# Designing a minibinder against a Sphingomonas phage tail tube protein

The target is a phage tail tube protein from Sphingomonas.

Target sequence: MTILLGNQYLGWIESAVAGTYTALKGQGTLTESRSQAKIDTSDKTSGGYATGAYGAVTLTQSIDIKVNLPDAGYTRLETLALAQTPFNWQVRKNGLAGITPGDAVFQALVYGTITSRTFNKDGTVDAKIELALAAAPTVDTLA

Starting binder sequence: SPPSPYGPPNIFDPEKLAAYLEVYRKLRAMNENGEQGTEEFDRLNEQMQRMWQEILREARERAAQ

Folding the sequences together gives this model.
């Protein structure tokens, strides 16, 4: 299931200072997708009927960003994504006013992948970034 | 301890990544110098995009094996 998050929900990347988060400038739509693998448990005891159970949840987030370089938050995310170094990530409510730790509705250690990048003629950079879990989320209260 | 099921999704070819980054850095410099729209800028921009998509495609293929 894919969920589109409104403009009051922004992604924040943990800075080099542990516990301090920076909102990504120029971020547009943040989407989240969750899927759960159905595990086929059909065996000789199933009487010839297919059976299933549910396995691990796969969670990804996708972000469109348009940024004027230089931008320290974007540059940090880009560096960590290219190095495949995990980083702490939050989705916070209240837009740029979401400066309180309790504003986080999602928190997880993630890996980033830049799925596309284009230099625009107006001097901005368009990037699409996919985030995948590096560990189970520690905050997940999006309802 | 068992490996995490949450390992990195992509592992990039280091030689191709270095070549891509060289083109990317040149584009960043041209962007800062206001050279958007020049023929060289457009050529490098297209080259950068092709190089990156190849790197991603190969990394995803390796991850699927």
């Amino acid at each position: 299931m894919t969920i589109l998050l409104g403009n009051q929900y922004l992604g924040w990347i943990e800075s080099a200072v542990a516990g301090t988060y920076t909102a990504l400038k120029g971020q547009g739509t943040l989407t989240e997708s969750r899927s759960q693998a159905k595990i086929d448990t059909s065996d000789k005891t199933s009487g010839g009927y297919a059976t299933g159970a549910y396995g691990a949840v796969t969670l990804t987030q996708s972000i469109d960003i348009k940024v004027n370089l230089p931008d320290a938050g974007y540059t940090r995310l880009e560096t960590l994504a290219l190095a495949q170094t995990p980083f702490n990530w939050q989705v916070r409510k209240n837009g740029l006013a979401g400066i309180t730790p309790g504003d986080a509705v999602f928190q997880a250690l993630v890996y980033g992948t830049i799925t596309s990048r284009t230099f625009n003629k107006d001097g901005t950079v368009d990037a699409k970034i996919e985030l995948a879990l590096a560990a189970a989320p520690t905050v997940d209260t999006l309802a | 301890s068992p490996p995490s099921p949450y390992g990195p999704p992509n592992i990039f070819d280091p030689e191709k990544l270095a070549a891509y980054l060289e083109v990317y850095r040149k584009l960043r410099a041209m962007n800062e110098n206001g050279e958007q729209g020049t023929e060289e800028f457009d050529r490098l921009n297209e080259q950068m995009q092709r190089m990156w998509q190849e790197i991603l495609r190969e990394a995803r293929e390796r991850a699927a094996q």

All structures and binding effects described here are computed predictions, and none has been measured.

1. What happens when the starting binder is changed from Y to Q at position 24, in its first helix? Result: Predicted affinity is much lower. Y24 hydrogen-bonds to target E78 and rests against target E78, R117 and F119, whereas the mutant cannot be placed reliably on the target. Glutamine can form hydrogen bonds, but it probably offers too little nonpolar surface beside F119. The starting design remains the current lead.

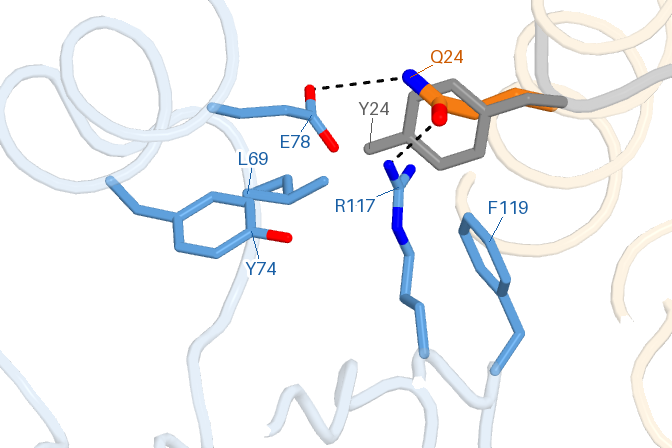
Y to Q at position 24, with the old side chain in gray, the new one in orange, and target residues including E78, R117 and F119 in blue. In every panel, a dashed line is a polar contact in that particular model; only those that persist from model to model count as bonds in the text.

2. How does Y to R at position 24 compare with the current lead? Result: This mutant is predicted to bind far more weakly and is set aside. No dependable model of the complex emerges. Although arginine could in principle pair with target E78, its charge may be poorly suited to a site shared with the target's positive R117 and nonpolar F119.

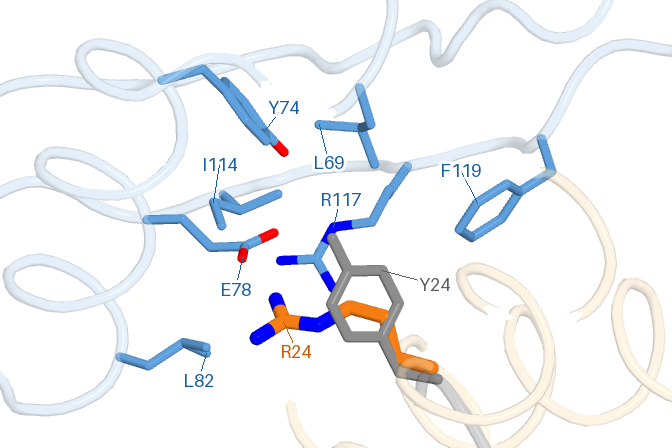
Y to R at position 24, laid onto the earlier design's pose, with target E78, R117 and F119.

3. What is the effect of Y to I at position 6, in the binder's opening loop? Result: Predicted affinity decreases, so Y6 stays. The tyrosine lies across target L133, A134, A135 and A136, while isoleucine reaches only A134. A broad ring seems to cover this nonpolar stretch better than a shorter, branched side chain.

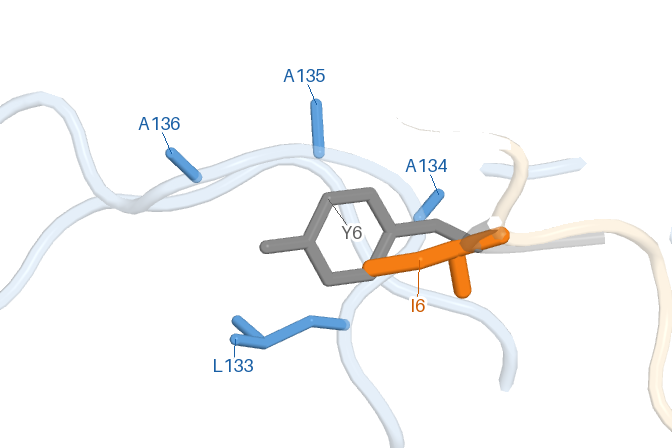
Y to I at position 6, beside target L133, A134, A135 and A136.

4. How does L to I at position 17, in the first helix, fare? Result: The change is predicted to be very harmful and is dropped. L17 only grazes target L82, and the mutant has no trustworthy placement. So slight a contact does not explain the loss, though isoleucine's branching near the backbone might disturb the binder's own helix or packing.

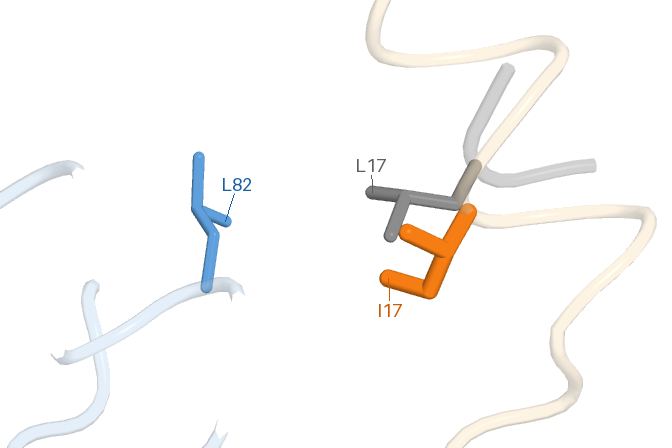
L to I at position 17, near target L82.

5. What follows from N to Y at position 10, in the opening loop? Result: Predicted affinity is higher, and this mutant becomes the current lead. The backbone hydrogen bond to target Q84 persists, while asparagine's hydrogen bond to target T113 gives way to tyrosine lying against that residue. Covering the threonine, which carries a methyl group, appears to be worth more than the polar contact.

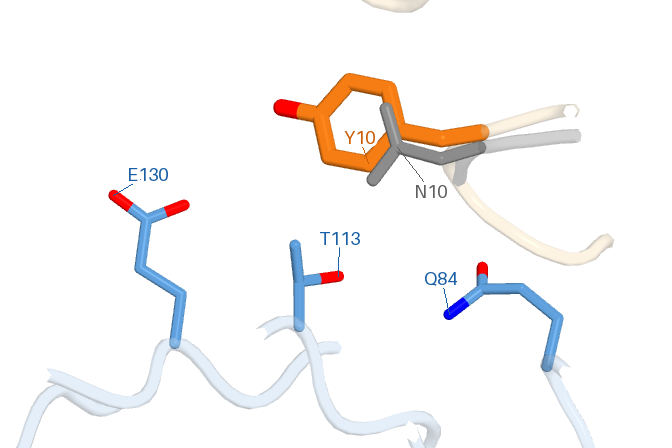
N to Y at position 10, with target Q84, T113 and E130.

6. With Y10 in place, what does N to L at position 31, in the first helix, do? Result: The mutant scores far below the current lead. N31 touches target F119 and G123 and hydrogen-bonds to the G123 backbone; leucine keeps only the packing against G123. Binder Q36, N45 and M48 also stop packing against target G123, F119 and R117, respectively. The amide probably holds this region in position through a bond that leucine's side chain cannot make.

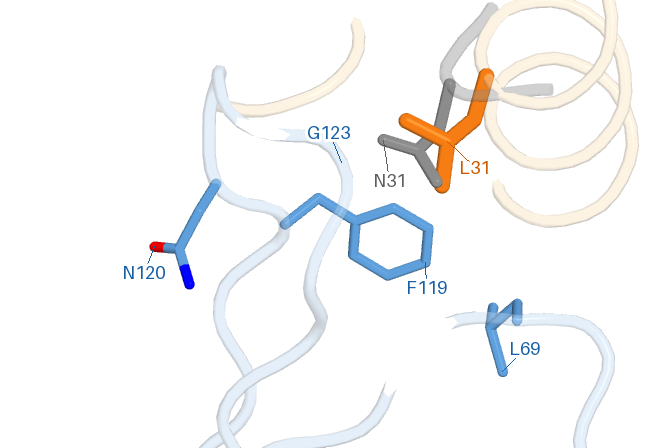
N to L at position 31, with target F119, N120 and G123.

7. What about L to Q at position 56, in the second helix? Result: Predicted affinity decreases sharply, and L56 is retained. Leucine sits against target T115, but with glutamine the binding arrangement becomes uncertain. A polar amide is likely a poor substitute for nonpolar contact with this target strand.

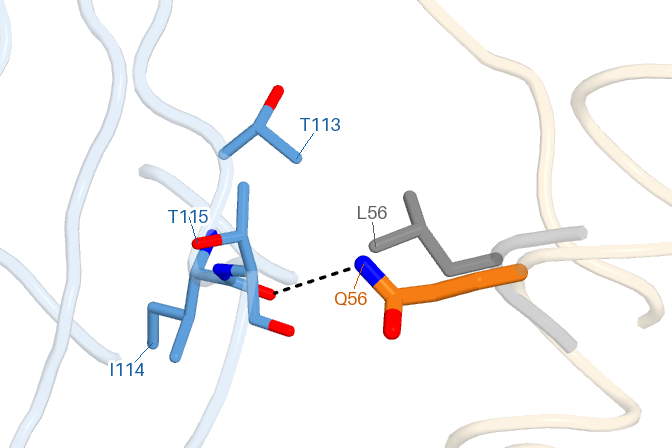
L to Q at position 56, beside target T113, I114 and T115.

8. How does the binder respond to Y to I at position 24? Result: Predicted affinity is about the same, and the current lead stands. Isoleucine gives up target E78 but still meets target R117 and F119. Elsewhere, binder Q49 gains a hydrogen bond to the target R117 backbone, binder R28 comes near the like charge of R117, and binder N31 loses touch with F119. Set beside glutamine and arginine, this suggests that nonpolar packing is the main requirement at position 24.

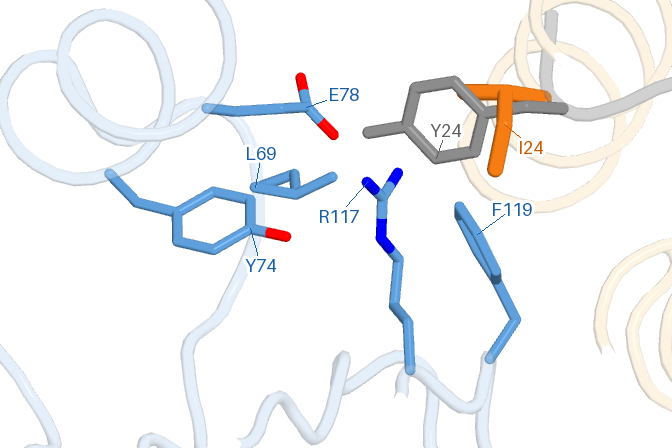
Y to I at position 24, with target E78, R117 and F119.

9. What does L to G at position 56 bring? Result: The mutant is predicted to bind much more weakly and is discarded. Glycine removes the side chain that meets target T115, and no reliable complex is obtained. Glycine may also loosen the helix, but its shared outcome with glutamine points to a need for nonpolar bulk here.

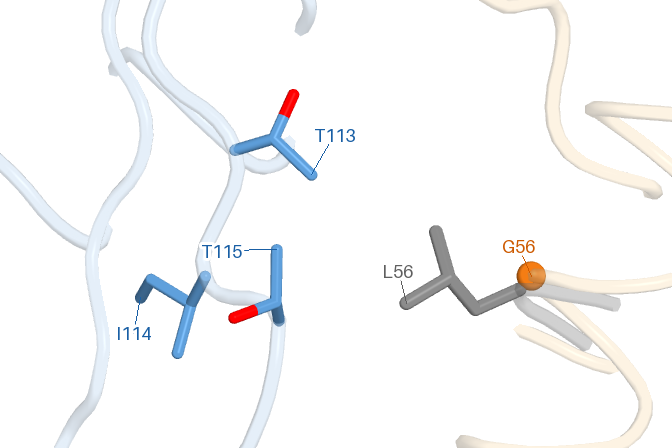
L to G at position 56, beside target T113, I114 and T115.

10. How does F to V at position 12, in the opening loop, turn out? Result: Predicted affinity is far lower, so the change is dropped. In the current lead, F12 leans on target Q84; with valine, the binder's position on the target is unresolved. Valine is probably too short to replace the ring's contact surface.

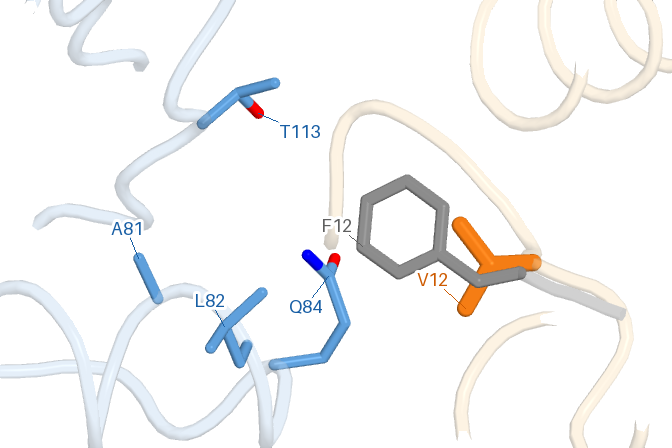
F to V at position 12, with target A81, L82 and Q84.

11. How does F to Y at position 12 turn out? Result: The mutant is predicted to bind more tightly and becomes the current lead, carrying both Y10 and Y12. Tyrosine keeps the contact with target Q84 and also reaches target L82, as F12 does in the starting design. Retaining the ring while adding a hydroxyl may seat the loop better against the end of the target helix.

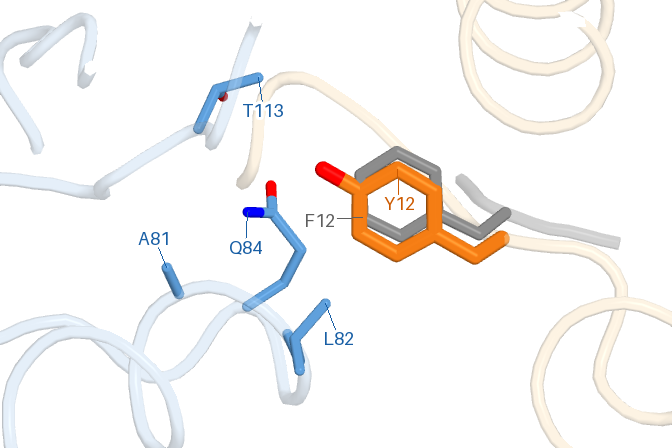
F to Y at position 12, with target A81, L82 and Q84.

12. What is the effect of Y to F at position 20, in the first helix? Result: The change is predicted to be harmless, but it offers no gain and is not kept. The hydrogen bond from Y20 to target R117 is replaced by ring packing against that arginine. Binder Y24 loses the hydrogen bond it makes to R117 in the current lead, while binder P8 picks up contact with target Q84. The new packing may offset the missing bonds.

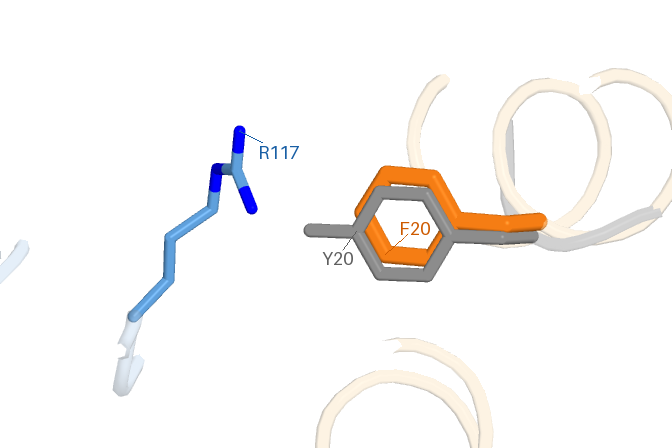
Y to F at position 20, next to target R117.

13. What happens with R to A at position 25, in the first helix? Result: Predicted affinity is essentially unchanged, and R25 stays. Neither side chain makes lasting contact with the target, which probably explains the tolerance. A new contact between binder Q49 and target T118 brings no evident benefit.

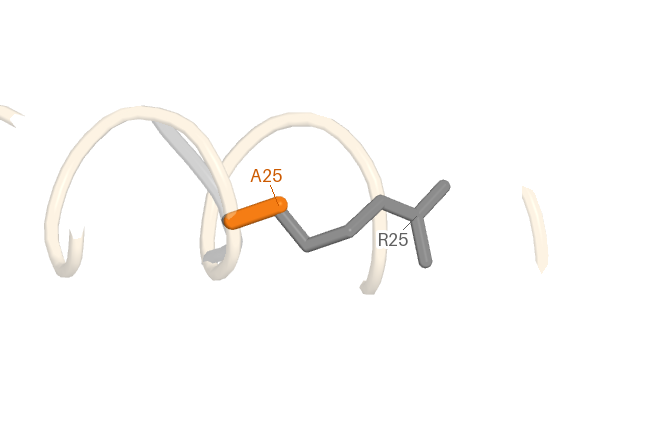
R to A at position 25, with no target residue close enough to be drawn.

14. Now that Y12 is present, how does Y to I at position 24 fare? Result: The mutant scores below the current lead. Isoleucine again meets target R117 and F119, but the tyrosine it replaces now hydrogen-bonds to both target E78 and R117. Binder R28 leaves target L69, forms a salt bridge with E78 and approaches the positive R117. Binder N31 loses contact with F119, and binder F41 gains one with target N120. The more extensively bonded tyrosine may be costlier to replace, although mutant 12 suggests that its R117 bond alone is not decisive.

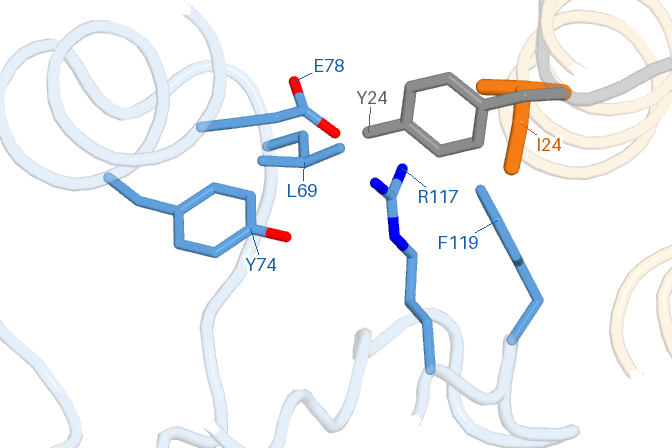
Y to I at position 24, among target L69, E78, R117 and F119.

15. What comes of A to E at position 29, in the first helix? Result: The mutant scores about level with the current lead and is not adopted. Neither residue engages the target consistently, so the added negative charge presumably lies outside the interface.

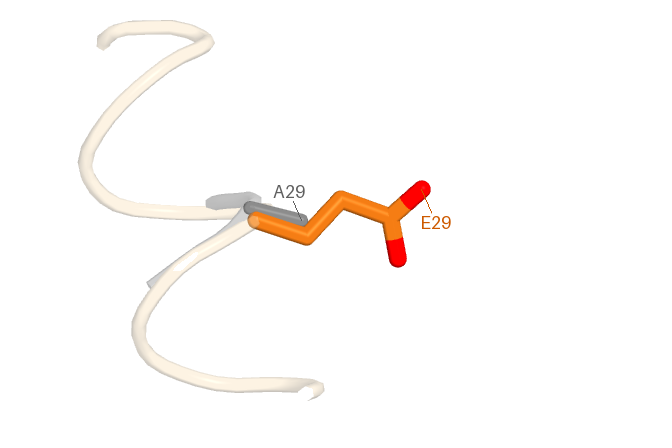
A to E at position 29, with no target residue near enough to be shown.

16. What does Q to D at position 36, in the loop between the helices, do? Result: Predicted affinity is much lower, and Q36 is kept. Glutamine touches target K121 and G123, whereas aspartate touches only K121 and forms no salt bridge with it. Binder N31 loses both its packing and its hydrogen bond at G123. Binder Y24 also loses its bond to target R117, though binder Y20 gains packing there. The shorter, charged side chain seems to unsettle the hold on this target loop.

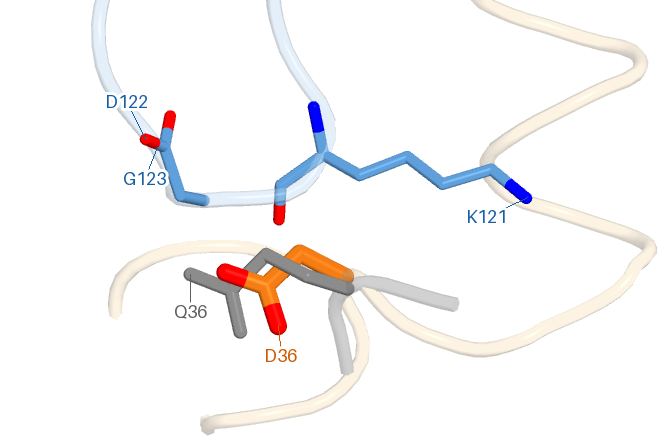
Q to D at position 36, with the old binder laid onto the new pose beside target K121, D122 and G123.

17. How does N to Y at position 45, in the second helix, compare? Result: The change is predicted to be harmful and is not carried forward. Asparagine touches target F119 and hydrogen-bonds to its backbone; tyrosine lies against target T118 and F119 without that bond. Binder Q36 also loses contact with target G123. A new salt bridge from binder R28 to target E78 and a hydrogen bond from binder Q49 to the target R117 backbone apparently fail to compensate.

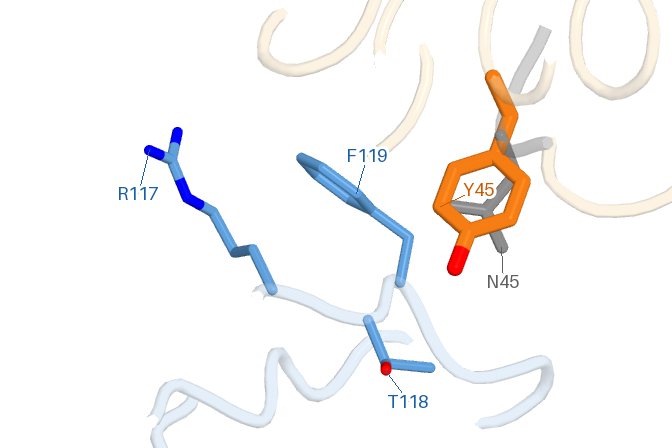
N to Y at position 45, beside target R117, T118 and F119.

The best design overall is mutant 11, which combines N to Y at position 10 with F to Y at position 12. Its predicted affinity is much higher than that of the starting binder, and its interface is modelled with confidence.

Final binder sequence: SPPSPYGPPYIYDPEKLAAYLEVYRKLRAMNENGEQGTEEFDRLNEQMQRMWQEILREARERAAQ

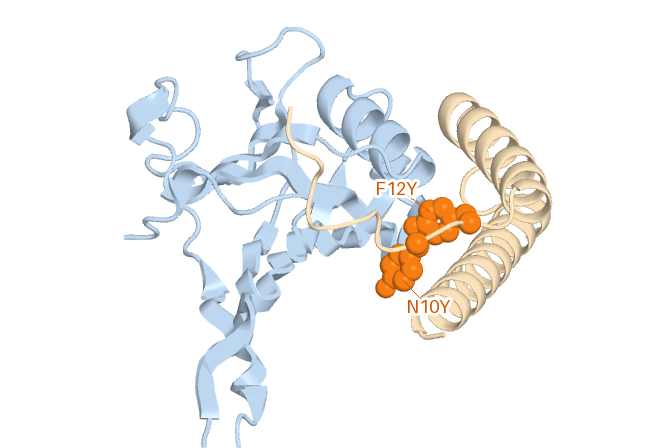
The whole final complex, with the target in pale blue, the binder in pale orange and the side chains that differ from the start as orange spheres.

The predictions favor tyrosines in the binder's opening loop: Y6 across target L133 to A136, Y10 against target T113, and Y12 against target L82 and Q84. In the helices, they favor nonpolar bulk at position 24 beside target R117 and F119, preferably a tyrosine that also bonds to target E78, and leucine at position 56 against target T115. Either Y or F serves at position 20. Binder L27, F41 and M48 also meet target F119, and binder W52 meets target L82 and I114, but these positions are untested.

Along target F119 to G123, the predictions favor the binder's amides: N31 and N45 bond to the target backbone, and Q36 lies against the target loop. They disfavor replacing these with L, Y and D, respectively, as well as smaller branched residues at positions 6 and 12, I at 17, Q or R at 24, and Q or G at 56. Positions 25 and 29 accept the changes tried, with no predicted gain.